# Tuning a minibinder against an ABC transporter ATP-binding protein

The target is an ABC transporter ATP-binding domain protein from Streptococcus urinalis, possibly just one domain of it: MFFQAMMDDYAENPRLFILSTHLIQEVENYLTHVIMLKEGQVFLNESIEVVQAKSIKVQQANVSDRNIIGKKQLGSFEEYYLFDDISEDDQELILANGGKLDHYDLQTLFNYLMEV

The starting design is a 72-residue minibinder: MEFTIEVIVDKDVENPEEVALKIVEKLKPYADDLLVLVRGDDGFFIFVKSDELPDLIITVGPDGEVEVEELS

Co-folded model of the target and the binder:
């Protein structure tokens, strides 16, 4: 709502503007690029499409060879949060073996990767 | 405590991703952890989130040059 009002004002009066946000979820759907500095190093500098494609959570599958950034207990199962390129073939193999795949949002990614 | 700084960006800057990276580089002396979010499609928005930044003025000129001045 707040971000949409700013976009509407921008369309009528293209100019310099000042933005402040504490909530990633309010702006996530409008982003094109993400840069993350972690421990003094540029850790991430990617398009939002790449970030979203790598933000995969998996349950009931062996993902020990993947970049696991977090996990959550989901009843009797553990759900693993990955930030990794998983080929279409490997995704199909996970599903064929009874695993489940889904994507998670940018706020969740930052919660696991950033201490802010 | 979270700090969000406001960035004034000229709408005519061609490469918002390059400006965003310049902002990150200029902010490294002030913070180890930063998040910079870019909207570059039909506007030019940069959002900066960090718990570590002091009060700063960030200026982006029409040529994409980034200047940072600490207020306190």
């Amino acid at each position: 709502m707040f971000f949409q009002a700013m976009m509407d004002d921008y369309a009528e009066n293209p100019r310099l503007f000042i933005l402040s946000t504490h909530l990633i979820q309010e702006v996530e759907n409008y982003l094109t690029h993400v840069i993350m500095l972690k421990e003094g190093q540029v850790f991430l500098n990617e398009s939002i499409e790449v970030v979203q494609a790598k933000s995969i959570k998996v349950q009931q599958a062996n993902v020990s060879d993947r970049n696991i950034i977090g996990k959550k207990q989901l009843g009797s199962f553990e759900e693993y949060y990955l930030f990794d390129d998983i080929s279409e073939d490997d995704q199909e193999l996970i599903l064929a073996n009874g695993g489940k795949l889904d994507h998670y949002d940018l706020q969740t990614l930052f919660n696991y990767l950033m201490e802010v | 405590m979270e700090f969000t700084i406001e960035v004034i960006v000229d709408k005519d800057v061609e490469n918002p991703e390059e400006v965003a990276l310049k902002i990150v580089e200029k902010l490294k002396p002030y913070a180890d952890d930063l998040l910079v979010l870019v909207r570059g499609d039909d506007g030019f928005f940069i959002f900066v989130k960090s718990d570590e930044l002091p009060d700063l003025i960030i200026t982006v000129g029409p040529d994409g040059e980034v200047e940072v001045e600490e207020l306190s």

At the outset, the binder's first strand pairs with the target strand running from T32 to L37. The binder's first helix lies over target H33, I35 and L37, while its second strand reaches a hydrophobic patch including target L19, V27 and L31.

Every structure and binding outcome here is computed rather than measured. Each mutant is compared with the parent, the best design so far, and mutations always refer to the binder.

## 1. V36A/L37F

Q: How does predicted affinity change with V36A/L37F?

A: It falls sharply, and no reliable complex emerges. Both positions lie in the binder's first strand, where V36 shares backbone hydrogen bonding with target I35 and L37 rests against target L31 and V34. Alanine favors strands less than valine, and phenylalanine needs more room than leucine, so either could disturb the pairing.

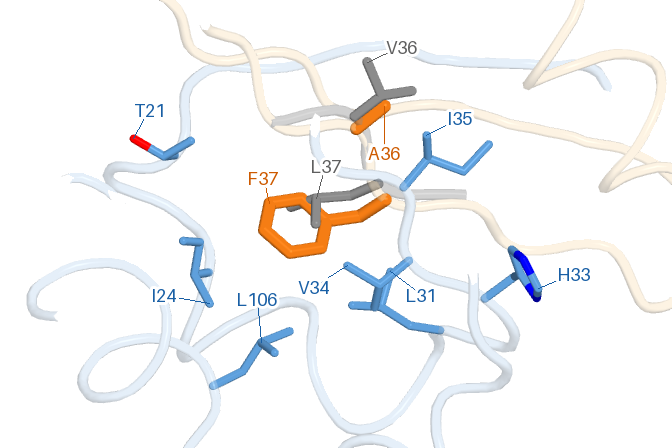
V36A/L37F near target L31, V34 and I35, with old side chains in gray, new ones in orange and target residues in blue. Here and below, any dashes link polar atoms that lie close in one sampled model; only those that persist from model to model count as bonds in the text.

## 2. E14K/L35M/V48E

Q: Is E14K/L35M/V48E predicted to harm or help the complex?

A: It helps, and this mutant becomes the parent. In the binder's first strand, L35 touches target I24 and F110; methionine keeps these and adds V34, M36 and L106 as the pose shifts. A long, flexible chain plausibly suits this hydrophobic pocket. Binder K14 has no lasting contact and E48 only grazes target F110, but the contributions cannot be separated.

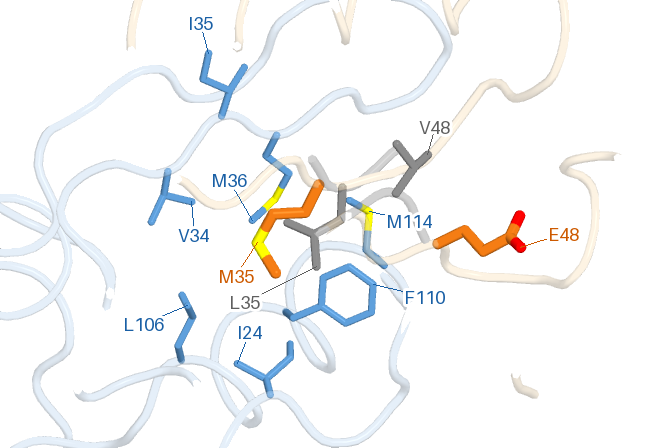
L35M/V48E beside target I24, V34, M36, L106 and F110.

## 3. G43A/F45A/I46F

Q: Would G43A/F45A/I46F be a stronger or a weaker candidate?

A: Weaker, by prediction. All lie in the binder's second strand. F45 covers target V27 and L31, whereas alanine meets L19 instead. Binder A43 and F46 find new partners in target M7 and I18, but these may not make up for removing a large ring from the hydrophobic patch.

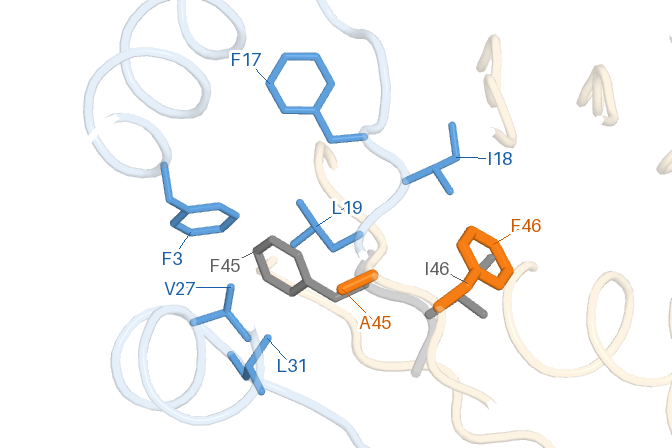
F45A/I46F with target I18, L19, V27 and L31.

## 4. E17P/E25R/F44R

Q: Does E17P/E25R/F44R compromise predicted binding?

A: Yes, severely, leaving no dependable pose. In the parent's first helix, E17 leans on target H33 and E25 brushes target V42; F44, in the second strand, has no consistent contact. Proline could distort the helix, and arginine replaces a hydrophobic strand residue with a charge, but the cause remains open.

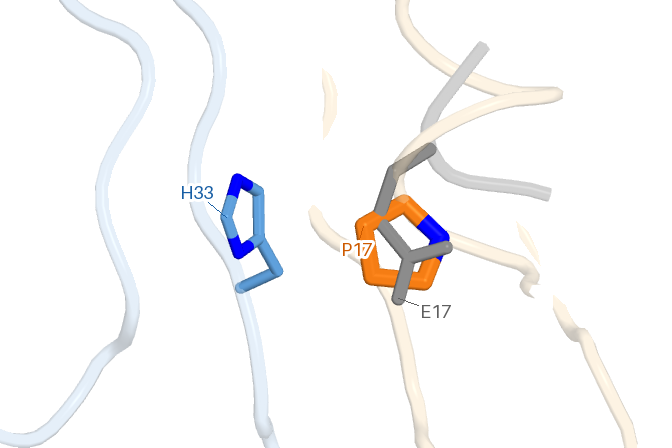
E17P next to target H33.

## 5. V7L/V36I/K49Q

Q: Would V7L/V36I/K49Q be expected to raise or lower binding?

A: Lower it, most likely. Binder L7, in a loop, now meets target L16, and I36 preserves the backbone pairing with target I35. Binder Q49 keeps lysine's hydrogen bond to the target M114 backbone and adds contact with F110 and V116. However, the pose moves, parting binder M35 from target L106 and binder F47 from target H22. New contacts need not mean a better fit overall.

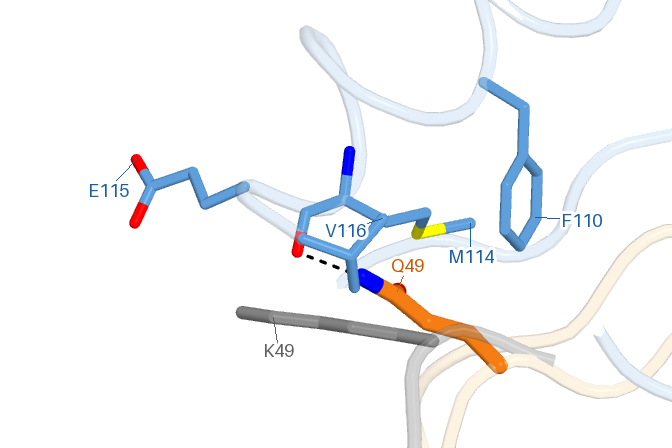
K49Q beside target F110, M114 and V116.

## 6. F3Y/I8Y/K49E

Q: Is the binder improved by F3Y/I8Y/K49E?

A: It appears not; predicted binding worsens. The new loop tyrosines only skim the target, binder Y3 at I18 and binder Y8 around P14. Binder E49 loses the hydrogen bond to the target M114 backbone, perhaps because a carboxylate cannot donate one as lysine and glutamine can. The pose shifts, again separating binder M35 from target L106.

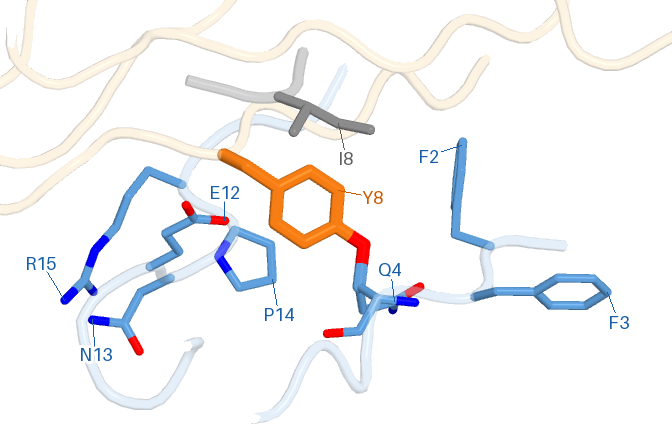
I8Y near target F3, N13 and P14.

## 7. I5L/V38Y

Q: What happens to predicted affinity with I5L/V38Y?

A: It falls. Binder position 5 loses its faint contacts along target F17 to S20. In the first strand, Y38 retains valine's backbone bonds to target T32 and H33 and also reaches I35. The ring may crowd the binder's helix: in the shifted pose, binder E17 no longer rests on target H33, nor binder V24 on target I35.

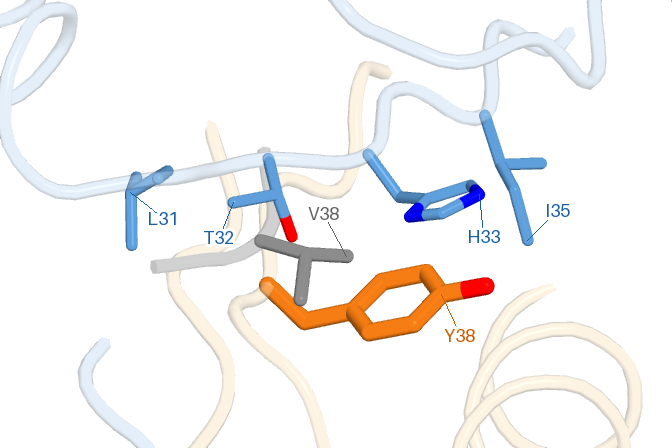
V38Y against target T32, H33 and I35.

## 8. L34F/F47M

Q: In the prediction, is L34F/F47M harmful or helpful?

A: Helpful, so both mutations pass into the new parent. Binder F34 keeps leucine's backbone pairing and side-chain contact with target L37. In the second strand, M47 holds on to target I24 and F110 but gives up H22 and L23, while binder M35 loses target I24 and V34. The contacts do not explain the gain, though a broader ring at 34 or a more pliable chain at 47 might fit better.

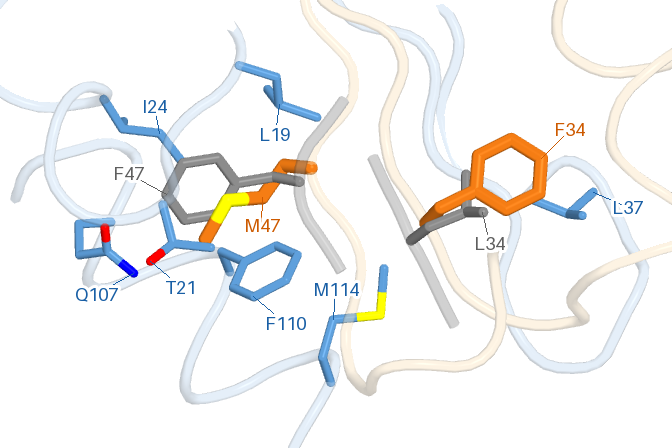
L34F/F47M with target I24, L37 and F110.

## 9. K11S/K28S/F34Q

Q: Does K11S/K28S/F34Q make a stronger or a weaker candidate?

A: A much weaker one, it seems, with no trustworthy predicted pose. Binder K11 has no regular partner in the parent, but K28 in the helix and F34 in the strand both lie against target L37. Short serine and polar glutamine would probably strip nonpolar cover from that leucine.

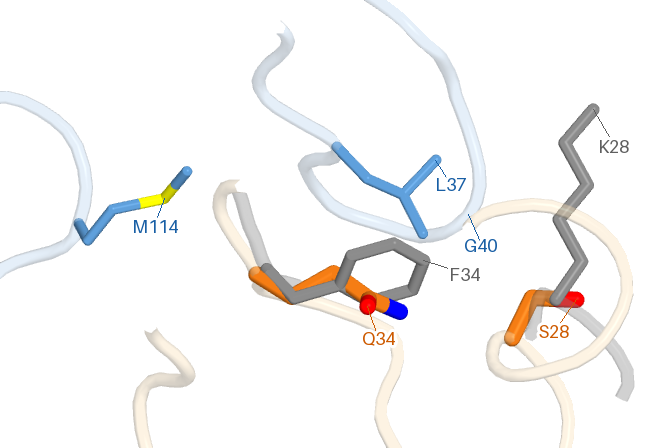
K28S/F34Q around target L37.

## 10. E6M/L37F

Q: Is E6M/L37F expected to compromise binding?

A: Yes, it is. Where binder E6 only brushes target L16 and F17, methionine settles against target F2, M6 and L19. Binder F37 touches target I24, L31 and V34, just as leucine does, so the contacts leave the loss unexplained. L37F also appears in mutant 1, which hints at a poor fit for the ring without isolating it.

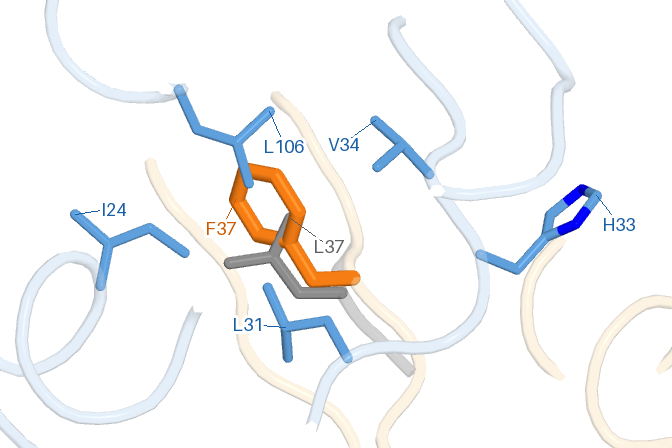
L37F among target I24, L31 and V34.

## 11. K28Y/L37V/R39Y

Q: Should K28Y/L37V/R39Y raise or lower binding relative to the parent?

A: Lower it greatly, according to the prediction. The pose shifts, and binder Y28 meets target G40 instead of L37. The shorter binder V37 keeps target L31 and V34 but misses I24. Binder Y39 adds target M7 and L31 to arginine's contact with Y30, which may be poor compensation for the hydrophobic packing lost.

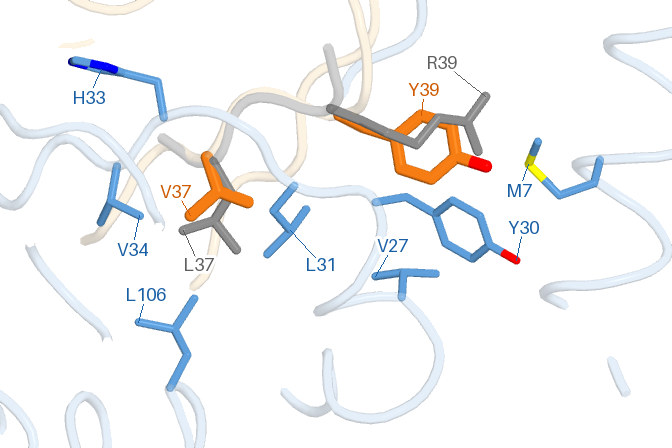
L37V/R39Y with target M7, Y30, L31 and V34.

## 12. V38Y/R39S/E48I

Q: Does V38Y/R39S/E48I improve the binder?

A: It appears not; predicted binding is far worse, and no convincing pose forms. In the parent, V38 pairs with target T32 and H33, R39 lies along target Y30, and E48 grazes target F110. Tyrosine may crowd the end of the first strand, as suggested for mutant 7, while serine is probably too short to cover target Y30.

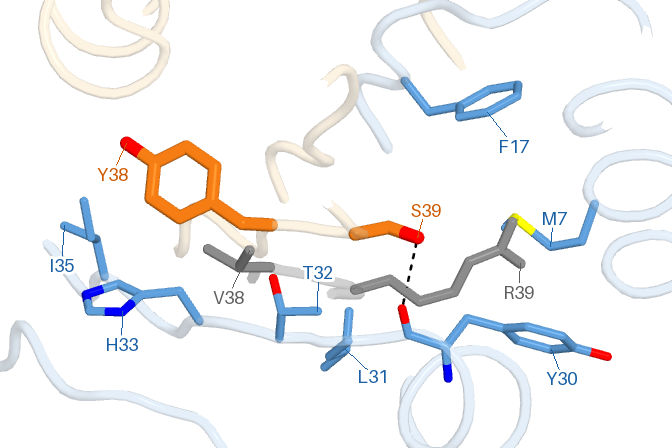
V38Y/R39S near target Y30, T32 and H33.

## 13. I46R/M47F

Q: How does predicted affinity respond to I46R/M47F?

A: It drops steeply. Binder R46 only skirts the target between L19 and I24, and F47 trades methionine's packing with target I24 and F110 for glancing contacts. As the pose shifts, binder F45 also leaves target V27 and L31. Since earlier parents carry F47, a charge in this hydrophobic strand is the likelier problem, though that is an inference.

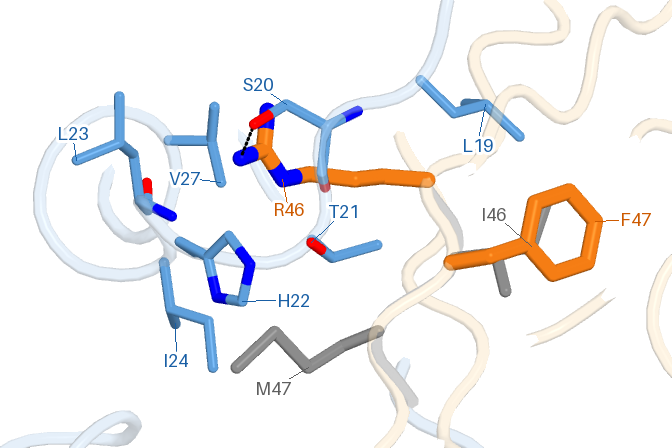
I46R/M47F beside target L19, T21 and I24.

## 14. L37A/R39D/F44L

Q: Does L37A/R39D/F44L help or harm the modelled complex?

A: It harms it. Binder A37 keeps target L31 but loses I24 and V34, probably leaving the pocket underfilled. Binder D39 still touches target Y30, and L44 picks up target F17. In the shifted pose, binder M35 regains target I24 and V34, apparently without making good the loss.

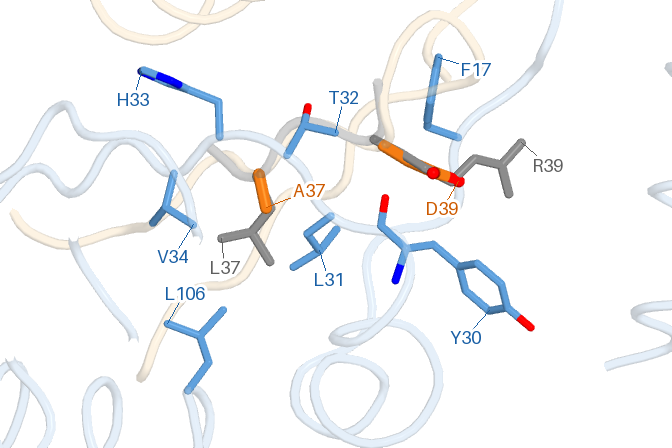
L37A/R39D with target Y30, L31 and V34.

## 15. A20R/D32N

Q: Is A20R/D32N a stronger or a weaker candidate for binding?

A: Far weaker, in the prediction. Binder N32 keeps aspartate's backbone bonds to target E39 and G40. In the helix, R20 retains alanine's contact with target I35 and adds a hydrogen bond to H33. Yet the pose changes, with binder E17 losing target H33 and binder L21 losing target I35. The long arginine may wedge the helix away where alanine lets it sit close.

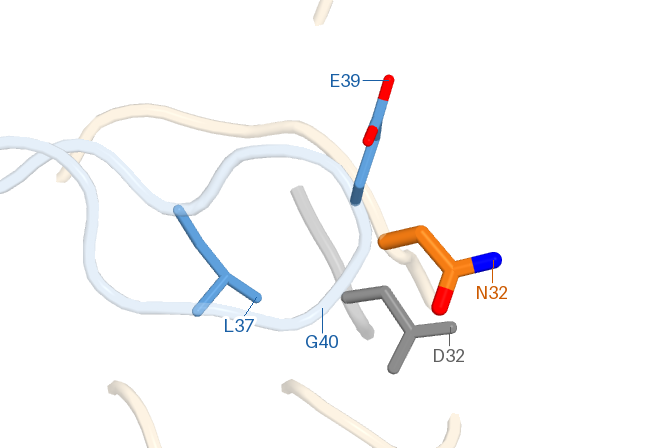
D32N beside target E39 and G40.

## 16. M1G/D32W/I46L

Q: Does M1G/D32W/I46L compromise predicted binding relative to the parent?

A: No, it is an improvement and becomes the parent. Binder position 1 stays clear of the target. In the loop, W32 keeps the backbone bonds to target E39 and G40, extends its packing to G40 and removes a negative charge near E39. Binder L46 forms backbone bonds with target L19 and T21, which isoleucine does not, and binder F44 settles against target L16 and I18. Either the loop or the second strand could account for the gain.

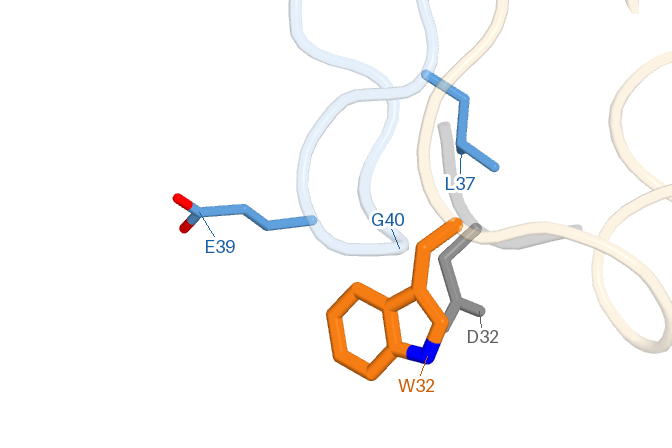
D32W against target L37, E39 and G40.

## 17. D10P/W32D/F34A

Q: Would D10P/W32D/F34A be expected to raise or lower binding?

A: Lower it considerably. Binder P10 loses a faint touch with target P14. Binder D32 and A34 keep their backbone bonds but give up packing with target E39, G40 and L37. The pose shifts, and binder L46 loses its bond to target T21. Backbone pairing here seems to need side-chain support.

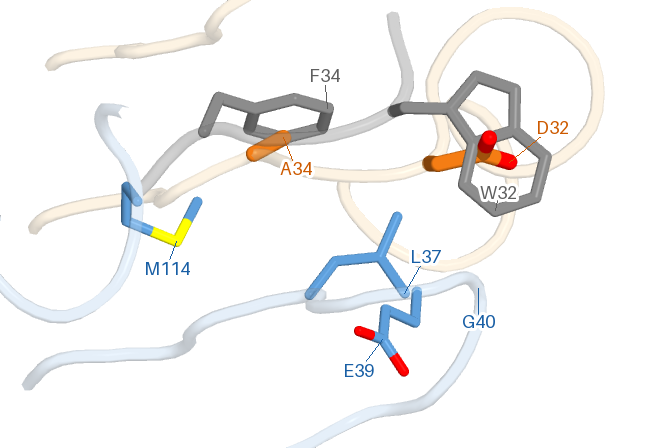
W32D/F34A near target L37, E39 and G40.

## 18. F34L/F44Y

Q: Is the binder any better for F34L/F44Y?

A: Apparently not; predicted binding worsens greatly. Binder L34 keeps the contacts with target L37. Binder F44 rests on target L16 and I18 and pairs with F17 and L19, whereas Y44 only grazes the region, and binder L46 loses its bond to target T21. The added hydroxyl may suit this nonpolar surface poorly, though reverting position 34 could contribute too.

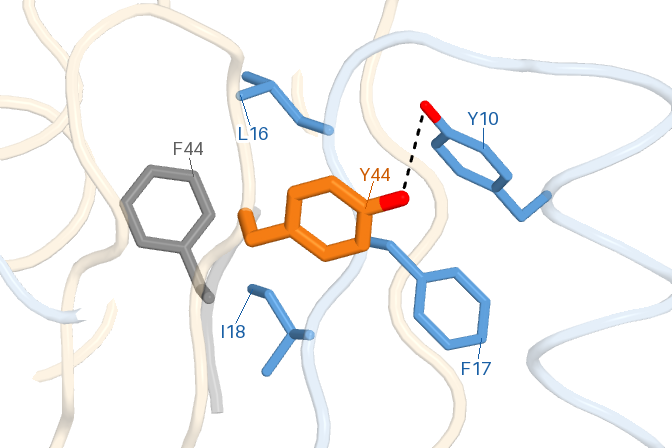
F44Y with target Y10, L16, F17 and I18.

## 19. W32Y/M35R/M47F

Q: What change in predicted affinity follows from W32Y/M35R/M47F?

A: A large fall, with no credible pose. In the parent, W32 covers target E39 and G40, M35 meets target M36 and F110, and M47 meets target T21, H22, I24 and F110. Burying arginine in the hydrophobic pocket seems the likeliest cause, but the aromatic replacements cannot be ruled out.

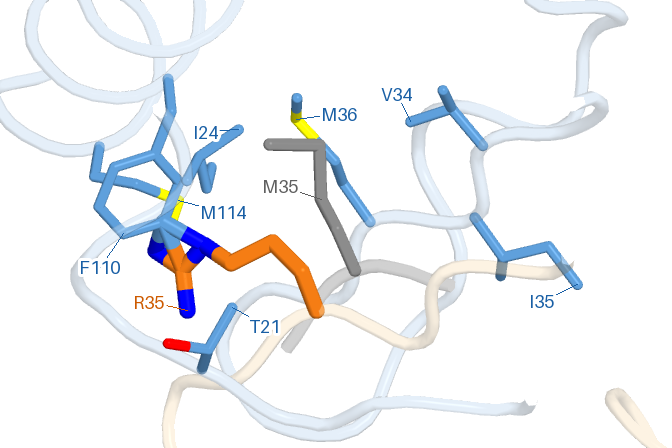
M35R among target I24, V34, M36 and F110.

## What the target wants

The best design is mutant 16, which carries M1G/E14K/D32W/L34F/L35M/I46L/F47M/V48E and is predicted to bind far better than the start, with a confidently modelled interface.

Its sequence is: GEFTIEVIVDKDVKNPEEVALKIVEKLKPYAWDFMVLVRGDDGFFLMEKSDELPDLIITVGPDGEVEVEELS

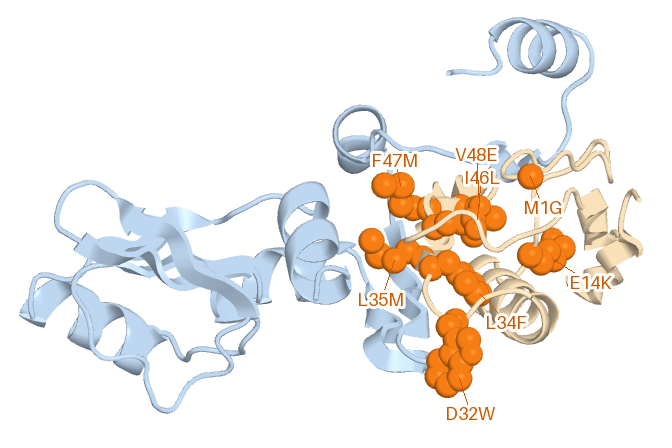
The final complex, with the target in pale blue, the binder in pale orange and side chains that differ from the start as orange spheres.

The predictions favor a binder that pairs with the target along separate strand edges. Binder residues 32 to 40 run against target T32 to G40, while binder F44 and L46 pair with target F17, L19 and T21.

They also favor well-sized hydrophobic side chains around that backbone. In the binder, this means flexible methionines at 35 and 47 near target F110, leucine at 37 against target I24, L31 and V34, and phenylalanines at 44 and 45 over the patch from target L16 to L31. Large rings at binder 32 and 34 cover target L37, E39 and G40, with binder K28 also shielding L37. Compact binder A20 and V38 appear to let the helix lie close to target H33 and I35.

The predictions disfavor arginine at binder 20, 35, 44 or 46, tyrosine at 38 or 44, smaller residues at 34, 37 or 45, and a ring at 37. Every mutant combines mutations, so these preferences remain inferences. Across the series, added contacts tend not to pay when the strand pairing or hydrophobic packing slips.